# Shaping a minibinder against a Bacteroides sigma factor

The target was the RNA polymerase ECF-type sigma factor of *Bacteroides pyogenes*, possibly just one domain of it.

Target sequence: MENEIELIKGCRAGSDSARKQLYTLYSQRMLAVCFRYTGDMDAAHDVLHDAFIKIFTNFSFRGDSSLTTWITRVMVTQSIDYLRREKKMSRLVVHEEQLPEVPDLPDMRERRSPKSN

Starting binder sequence: SDEEEAREAFEARLAAFMERFADEHNRIRRAKKSGKASAEEIERLVRKLREQAHEAKTELLEAAPPARRDEVESVFKEPLEVLEDLLD

Structure prediction before any mutation:
């Protein structure tokens, strides 16, 4: 479709509107993909978020597959990476020293003023 | 059009494989984590899923337009690799 061609062009150029459109078109379907691997919705949201950051930071789609298939492969790769990290973390964090609140927000810090934007 | 229908049918078959594989992989992973399945049973489940994945790959390659063969190969590569991690 002509819309897909313009969307790809915009994402390669780093257009914020193209990035938002791509996210809007795919996020719900890709969340389901992530969830099928993680089995946990909070983890699925984290994986989805990180995957789209990587897609937007380095939009490497070459056109040797459909865009849907390429995005799906990114989600699968990131979900599998999560499973491998989860396995390592569960072996390191088995002690009940202190039970912190489980965070809903996968952000690094509260930032109101300083940052790249 | 007939070309759009064929493309959509191929995409749907690819997506169905990815969904089914993810579900079965997760079931084996949970069975291993629970400790109730023996190493031999986990090995059998992995072998069965590997066989099913190769069968699906063959069917998709037979249905794929020649230009899409590399896509089919790449779709199956990482899932098959990660499946072997369950045998550790």
């Amino acid at each position: 479709m002509e819309n897909e061609i313009e969307l790809i062009k915009g994402c390669r150029a780093g257009s914020d509107s193209a990035r938002k459109q791509l996210y809007t078109l795919y996020s719900q379907r890709m969340l389901a993909v992530c969830f099928r691997y993680t089995g946990d919705m909070d983890a699925a949201h984290d994986v989805l978020h990180d995957a789209f950051i990587k897609i937007f930071t380095n939009f490497s789609f070459r056109g040797d597959s459909s865009l849907t298939t390429w995005i799906t492969r990114v989600m699968v790769t990131q979900s599998i990476d999560y499973l491998r990290r989860e396995k390592k973390m569960s072996r390191l964090v088995v002690h009940e020293e202190q039970l912190p609140e489980v965070p809903d927000l996968p952000d690094m810090r509260e930032r109101r003023s300083p940052k790249s934007n | 059009s007939d070309e759009e229908e064929a493309r959509e049918a191929f995409e749907a078959r690819l997506a169905a494989f990815m969904e089914r594989f993810a579900d079965e992989h997760n079931r084996i992973r949970r069975a291993k984590k629970s400790g109730k399945a023996s190493a031999e049973e986990i090995e059998r489940l992995v072998r069965k899923l590997r066989e099913q994945a190769h069968e699906a790959k063959t069917e998709l390659l037979e249905a794929a337009p020649p230009a899409r063969r590399d896509e089919v190969e790449s779709v199956f590569k990482e899932p098959l690799e990660v499946l072997e991690d369950l045998l550790d």

Every complex described here was modelled, and every binding outcome was a prediction drawn from those models rather than a measurement.

## Contacts along binder helices 1 and 3

Swapping Glu78 to Ile, in binder helix 3, made predicted binding weaker. The glutamate had rested against target Thr77 and hydrogen-bonded to it. Isoleucine could not form that bond, but the mutant had no reliable pose to show whether this was the cause. The starting design remained the parent sequence.

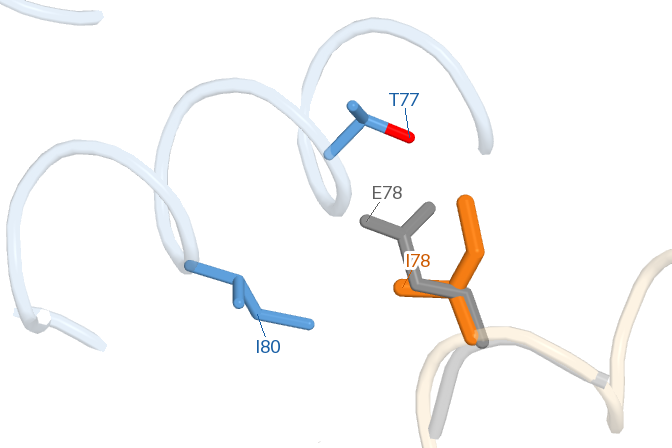
Glu78 to Ile is overlaid on the earlier pose near target Thr77 and Ile80, with the old side chain gray, the new one orange and target residues blue. These views use one predicted model apiece and draw its polar contacts as dashes; a bond that most other predictions lack is treated as absent in the text.

The binder with Glu11 to Gln, in helix 1, was expected to bind less avidly than the parent sequence and was dropped. Glu11 had hydrogen-bonded to target Ser66 and Thr69. An amide generally accepts such bonds less strongly than a carboxylate, though the mutant's placement was too uncertain to show what changed.

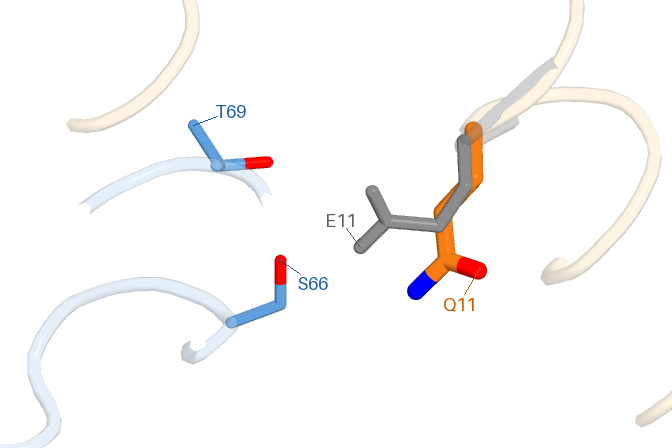
Glu11 to Gln is overlaid on the earlier pose beside target Ser66 and Thr69.

A mutant combining Val75 to Ile and Asp85 to Ala, both in helix 3, probably bound worse, by prediction, and was not kept. Val75 had leaned on target Arg73, and Asp85 had formed a salt bridge with target Arg84. One swap added bulk and the other removed a charge, but no dependable pose emerged and neither could be singled out.

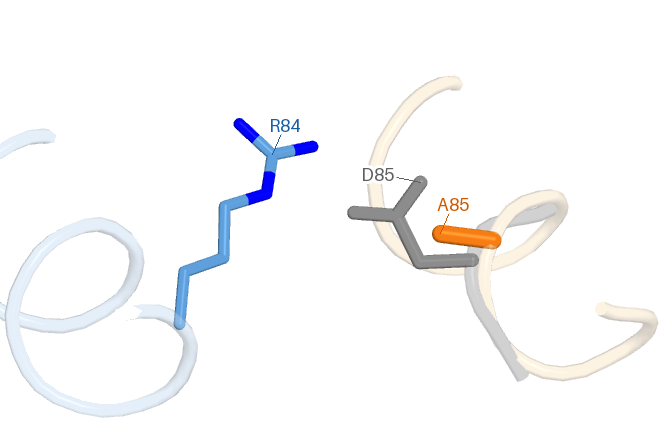
Asp85 to Ala is overlaid on the earlier pose next to target Arg84.

Ala22 to Glu in helix 1, together with Arg68 to Thr in helix 3, weakened computed binding, so the parent sequence stood. Ala22 had nestled against target Arg36 and Tyr37, while Arg68 had only grazed target Ser66 and Thr69. Glutamate may have been too large for the alanine's space, although the paired swaps and an unsettled pose left this a guess.

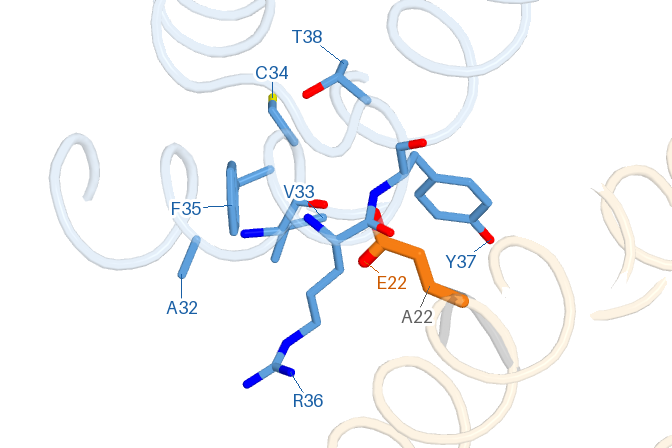
Ala22 to Glu is overlaid on the earlier pose against target residues Ala32 through Thr38.

## Around the target's Arg36, Ile80 and Ser65

With Asn26 to Leu, in helix 1, the binder was predicted to bind more avidly, and it became the parent sequence. The asparagine had merely brushed target Arg36, Tyr37 and Gly39, whereas leucine packed against target Phe35 and Arg36. An aromatic ring and the hydrocarbon stem of an arginine both offer nonpolar surface, which plausibly suited leucine. The pose also shifted: binder Glu81 gained a salt bridge to target Arg84, and binder Glu71 lost its packing against target Ser65 and Thr69.

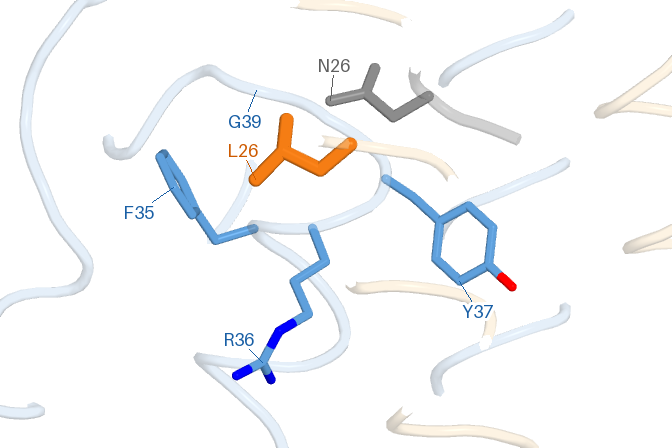
Asn26 to Leu is shown with target Phe35, Arg36, Tyr37 and Gly39.

The mutant carrying Ala39 to Pro in helix 2 and Pro79 to Met in helix 3 bound far worse in the prediction and was discarded. Ala39 had made no lasting target contact, while Pro79 had sat against target Ile80. Adding or removing proline can reshape a helix, so either swap might have disturbed the fold, but there was no trustworthy pose to examine.

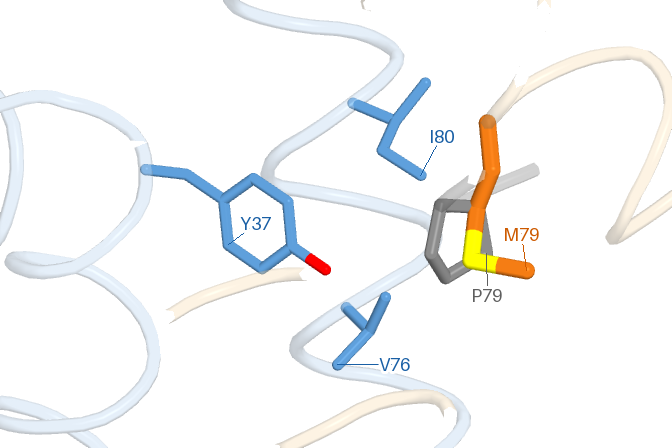
Pro79 to Met is shown near target Tyr37, Val76 and Ile80.

Glu11 to His made modelled binding weaker and was also left behind. The glutamate had lain against target Ser65 and Ser66, hydrogen-bonding to Ser66, including its backbone, and to Thr69. Histidine only skimmed Thr69, and its ring may have fitted this small polar site poorly. Binder Met18 also lost contact with target Thr72, as did binder Arg68 with target Ser65.

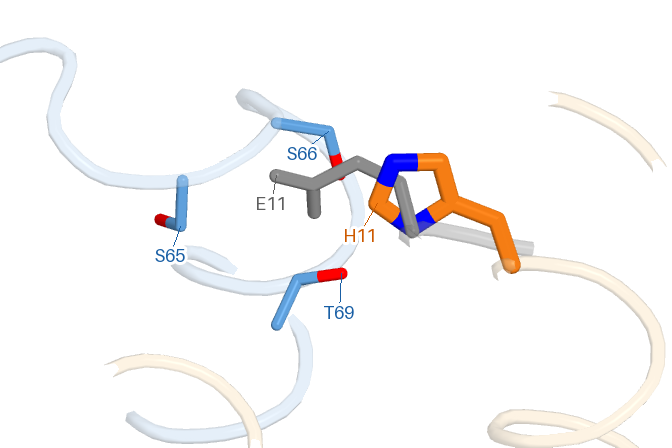
Glu11 to His is shown beside target Ser65, Ser66 and Thr69.

The binder with Arg68 to Gln was expected to bind far more avidly and took over as the parent sequence. Arginine had hydrogen-bonded to the backbone of target Asp64 and packed against Ser65, yet glutamine made no persistent target contact. The contacts did not explain the gain, a reminder that an interaction visible in a model need not be a helpful one.

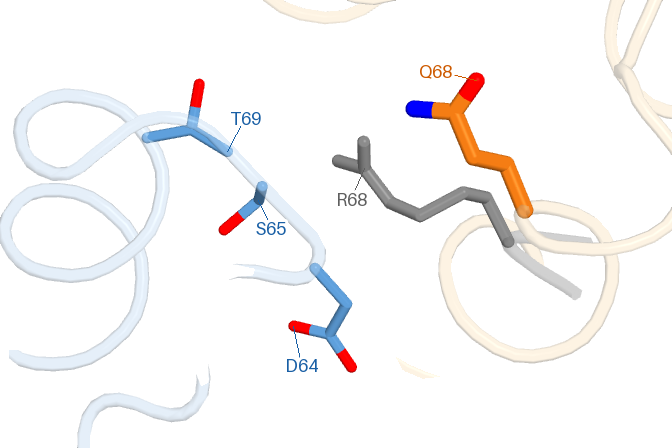
Arg68 to Gln is shown near target Asp64, Ser65 and Thr69.

## The target's Thr77 to Lys87 stretch and Tyr37

The mutant with Glu78 to Lys and Val82 to Gly, both in helix 3, probably bound better, according to the model, and both swaps were carried forward. Glu78 had hydrogen-bonded to target Thr77 and touched Ile80, but lay close to the like-charged Asp81. Lysine packed along target Thr77 and Ile80 and formed a salt bridge with Asp81, though it approached the positive Arg84. Gly82 gave up nearly all of valine's contact with target Ile80 and Leu83.

Elsewhere, binder His25, Glu71 and Ser74 settled against target Tyr37, Ser65 and Arg73, respectively, while binder Pro79 left target Ile80. Relief of charge repulsion or a closer fit could have helped, but the swaps could not be credited separately.

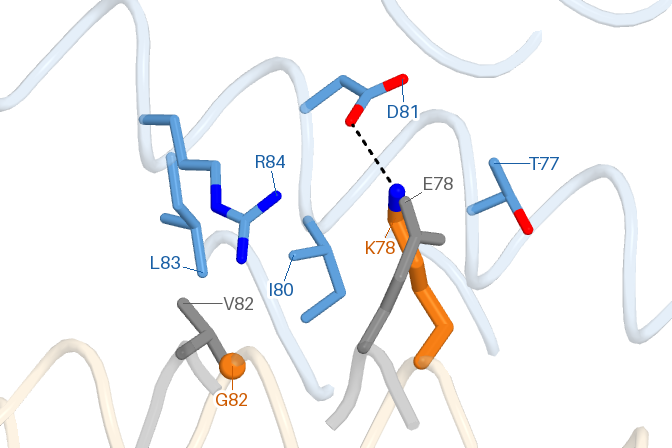
Glu78 to Lys and Val82 to Gly are shown with target Thr77, Ile80, Asp81, Leu83 and Arg84.

Ala15 to Ile with Ala22 to Gly, both in helix 1, strengthened predicted binding and gave the next parent sequence. Ala15 had lacked a stable contact, whereas isoleucine reached target Thr68 and Thr69, whose methyl groups can suit a nonpolar partner. Gly22 traded alanine's packing against target Arg36 and Tyr37 for a backbone hydrogen bond to Tyr37. Filling one gap while making room at another may have seated the helix better, though neither swap was tested alone.

Binder Glu11 regained its bonds to target Thr69 and the Ser66 backbone. Meanwhile, binder Glu19 lost its salt bridge to target Arg36, binder His25 left target Tyr37, and binder Glu71 stopped hydrogen-bonding to target Thr69.

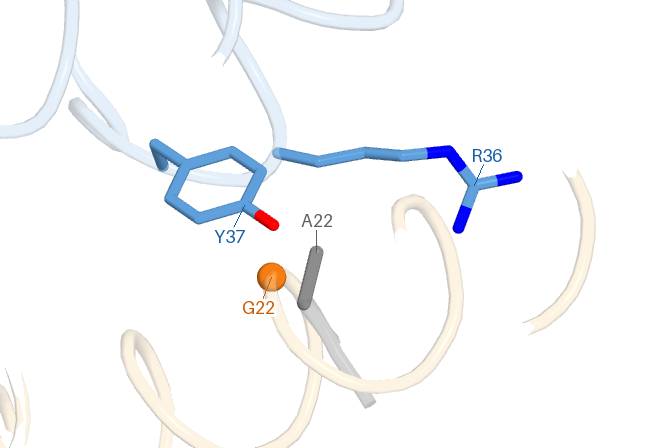
Ala22 to Gly is shown beside target Arg36 and Tyr37.

The binder with Gln68 to Lys and Asp85 to Trp, in helix 3, was predicted to bind about as avidly as the parent sequence, which was retained. Lys68 restored a hydrogen bond to the backbone of target Asp64. Trp85 spread across target Ile80, Leu83, Arg84 and Lys87, but gave up the salt bridge to Arg84 and a backbone hydrogen bond to Lys87. Binder Glu11 and Arg29 also lost bonds to the backbones of target Ser66 and Thr38, respectively. Gains and losses may have cancelled.

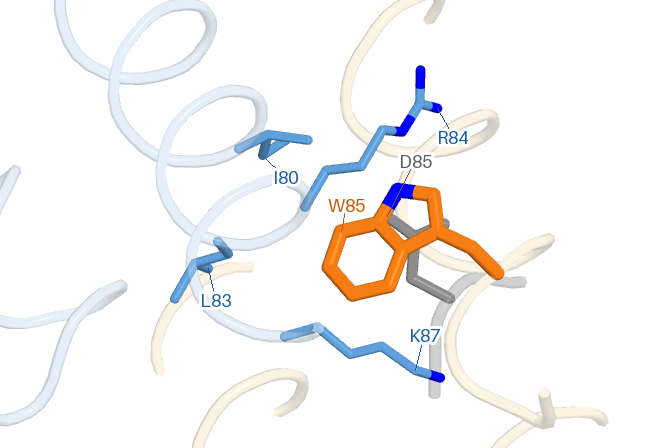
Asp85 to Trp is shown against target Ile80, Leu83, Arg84 and Lys87.

The Glu81 to Gly mutant, in helix 3, probably bound about equally in the model and was not adopted. The salt bridge to target Arg84 vanished, as did the packing of binder Pro79 against target Val76 and binder Asp85 against Arg84. The bridge seemed dispensable, perhaps because Asp85 still offered a negative charge nearby.

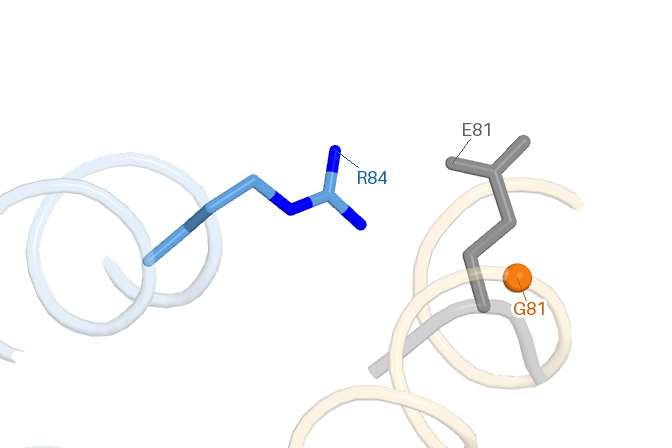
Glu81 to Gly is shown next to target Arg84.

## Polar patches and their neighbors

Glu11 to Ser left computed binding essentially unchanged, and glutamate stayed. Serine made only glancing contact with target Ser66 and Thr69, without glutamate's hydrogen bonds. Binder Leu14 gained packing against target Thr69, while binder Val75 lost it against target Arg73. Those bonds were thus not essential here. Serine may have avoided a poor fit suffered by glutamine and histidine, although they had been tested in earlier parent sequences.

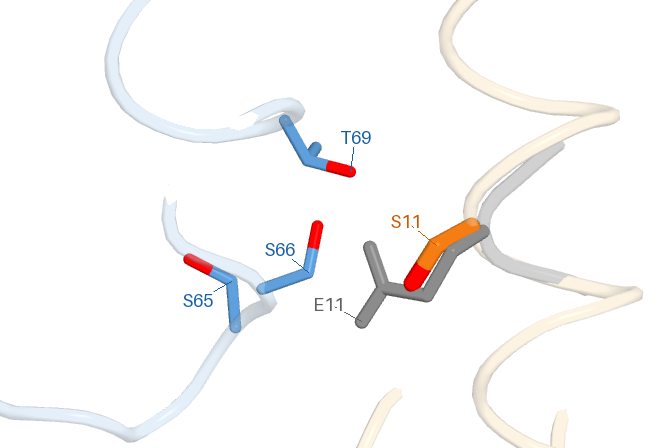
Glu11 to Ser is shown near target Ser65, Ser66 and Thr69.

With Lys78 to Ala, the binder was expected to bind about as avidly as the parent sequence, so lysine remained. Alanine still touched target Thr77 but lost the contact with Ile80 and the salt bridge to Asp81. It also ended the repulsion from target Arg84, and binder Glu71 gained a salt bridge to target Arg73. The lysine's bridge therefore appeared optional, and any earlier benefit at this position may have come from removing glutamate. That alone could not account for isoleucine's poor showing in the starting design, where its branched shape may have mattered.

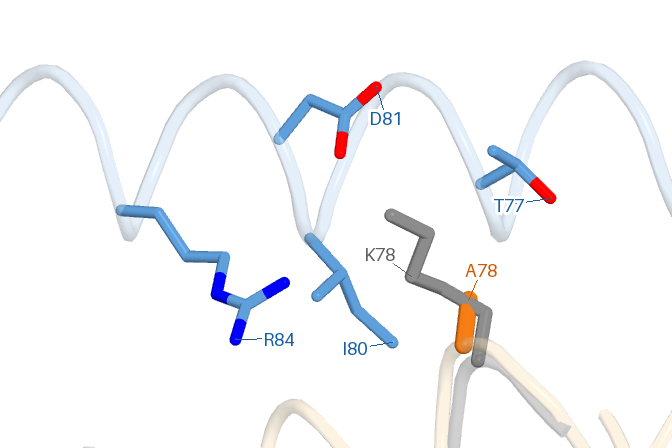
Lys78 to Ala is shown with target Thr77, Ile80, Asp81 and Arg84.

The Asp88 to Gln mutant, altered at the binder's last residue, was modelled as binding about equally and was set aside. Aspartate had scarcely reached target Lys87 and Arg91, while glutamine made a backbone hydrogen bond to Lys87. A bond from a loose chain end probably contributed little.

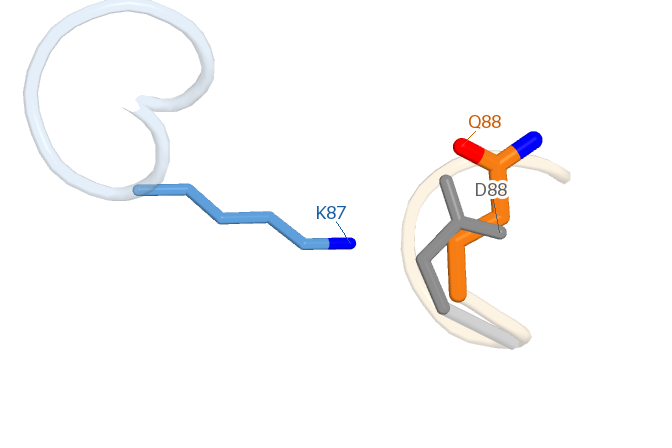
Asp88 to Gln is shown near target Lys87, with the old binder overlaid on the new pose.

Arg30 to Val in helix 1, paired with Glu81 to Ile, made no clear difference to predicted binding, and neither was kept. Val30 lost arginine's hydrogen bond to the backbone of target Gly39, and Ile81 lost the salt bridge to target Arg84. Binder Glu71 again paired with target Arg73. As with glycine, position 81 seemed to manage without its charge.

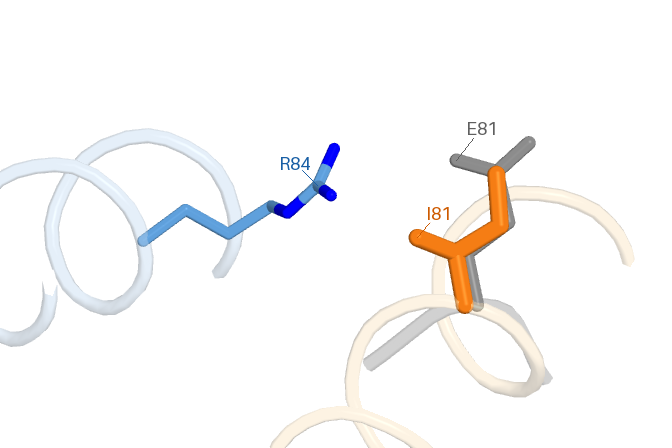
Glu81 to Ile is shown near target Arg84, with the old binder overlaid on the new pose.

The binder with Asp23 to Asn, in helix 1, was computed to bind about as avidly as the parent sequence, which stayed in place. A salt bridge to target Arg36 gave way to a hydrogen bond and packing against the same residue. A neutral polar partner apparently served this arginine about as well.

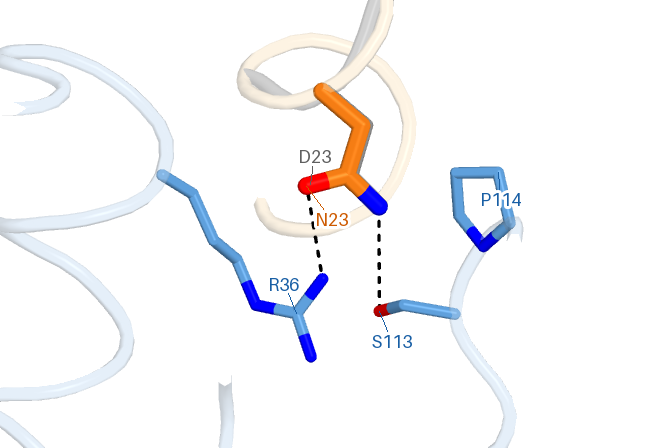
Asp23 to Asn is shown with target Arg36, Ser113 and Pro114, with the old binder overlaid on the new pose.

A mutant with Leu14 to Thr in helix 1 and Glu71 to Arg in helix 3 probably bound about equally, by prediction, and was not taken forward. Position 14 only grazed target Thr69 with either side chain. Glu71 had rested on target Ser65, whereas arginine formed a salt bridge with target Asp64 but came near the like-charged Arg62 and Arg73. Attraction and repulsion may have offset each other. Binder Pro79 also slipped off target Val76.

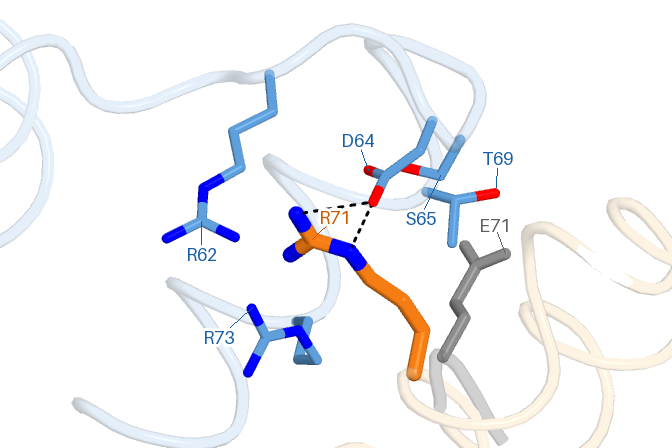
Glu71 to Arg is shown among target Arg62, Asp64, Ser65, Thr69 and Arg73.

Phe21 to Ile, in helix 1, left predicted binding much the same, so phenylalanine was retained. Its ring had packed against target Tyr37, which isoleucine hardly reached. Binder Gly22 lost its backbone bond to that tyrosine, while binder Asp23 gained packing against target Arg36. Neither lost contact appeared essential.

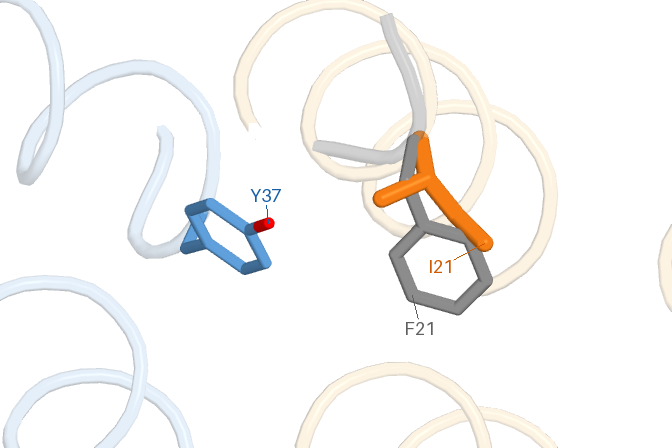
Phe21 to Ile is shown beside target Tyr37.

## What the target asked of a binder

The best design carried Ala15 to Ile, Ala22 to Gly, Asn26 to Leu, Arg68 to Gln, Glu78 to Lys and Val82 to Gly. It was predicted to bind far better than the starting design, with a confidently modelled interface.

Final binder sequence: SDEEEAREAFEARLIAFMERFGDEHLRIRRAKKSGKASAEEIERLVRKLREQAHEAKTELLEAAPPAQRDEVESVFKKPLEGLEDLLD

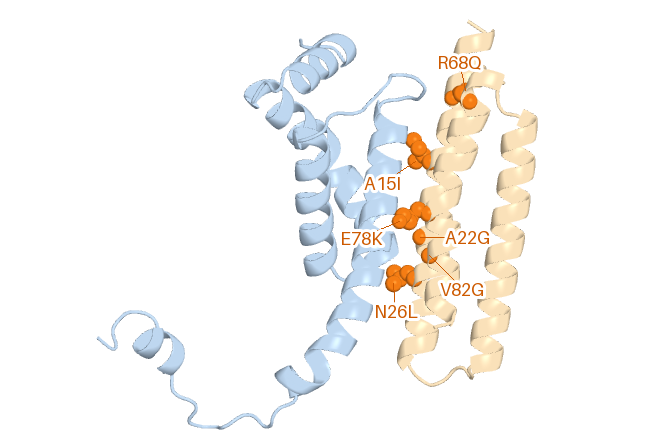
The final complex is shown with the target pale blue, the binder pale orange and the side chains that differ from the start as orange spheres.

Along binder helix 1, the predictions favored nonpolar side chains against the target's Arg36 region and threonine-rich surface. Leu26 had the clearest support. Ile15, against target Thr68 and Thr69, and the tiny Gly22, beside target Tyr37, were supported only as a pair. Binder Met18 covered target Thr72, Arg73 and Val76, and binder Arg29 bonded to the backbones of target Tyr37 and Thr38, though neither was varied. Position 11 accepted glutamate or serine, and position 23 aspartate or asparagine.

Along helix 3, the predictions strongly favored glutamine over arginine at 68. They also favored lysine at 78 together with glycine at 82, with alanine serving about as well at 78. Binder Val75 and Pro79 rested against target Arg73 and Val76, and binder Asp85 paired with target Arg84. Positions 81 and 88 were forgiving.

The predictions argued against glutamine or histidine at 11, isoleucine at 78, and a return to arginine at 68. Ile75 with Ala85, Glu22 with Thr68, and especially Pro39 with Met79 were disfavored as pairs. Overall, the models seemed to reward a close fit between helices more than any single salt bridge.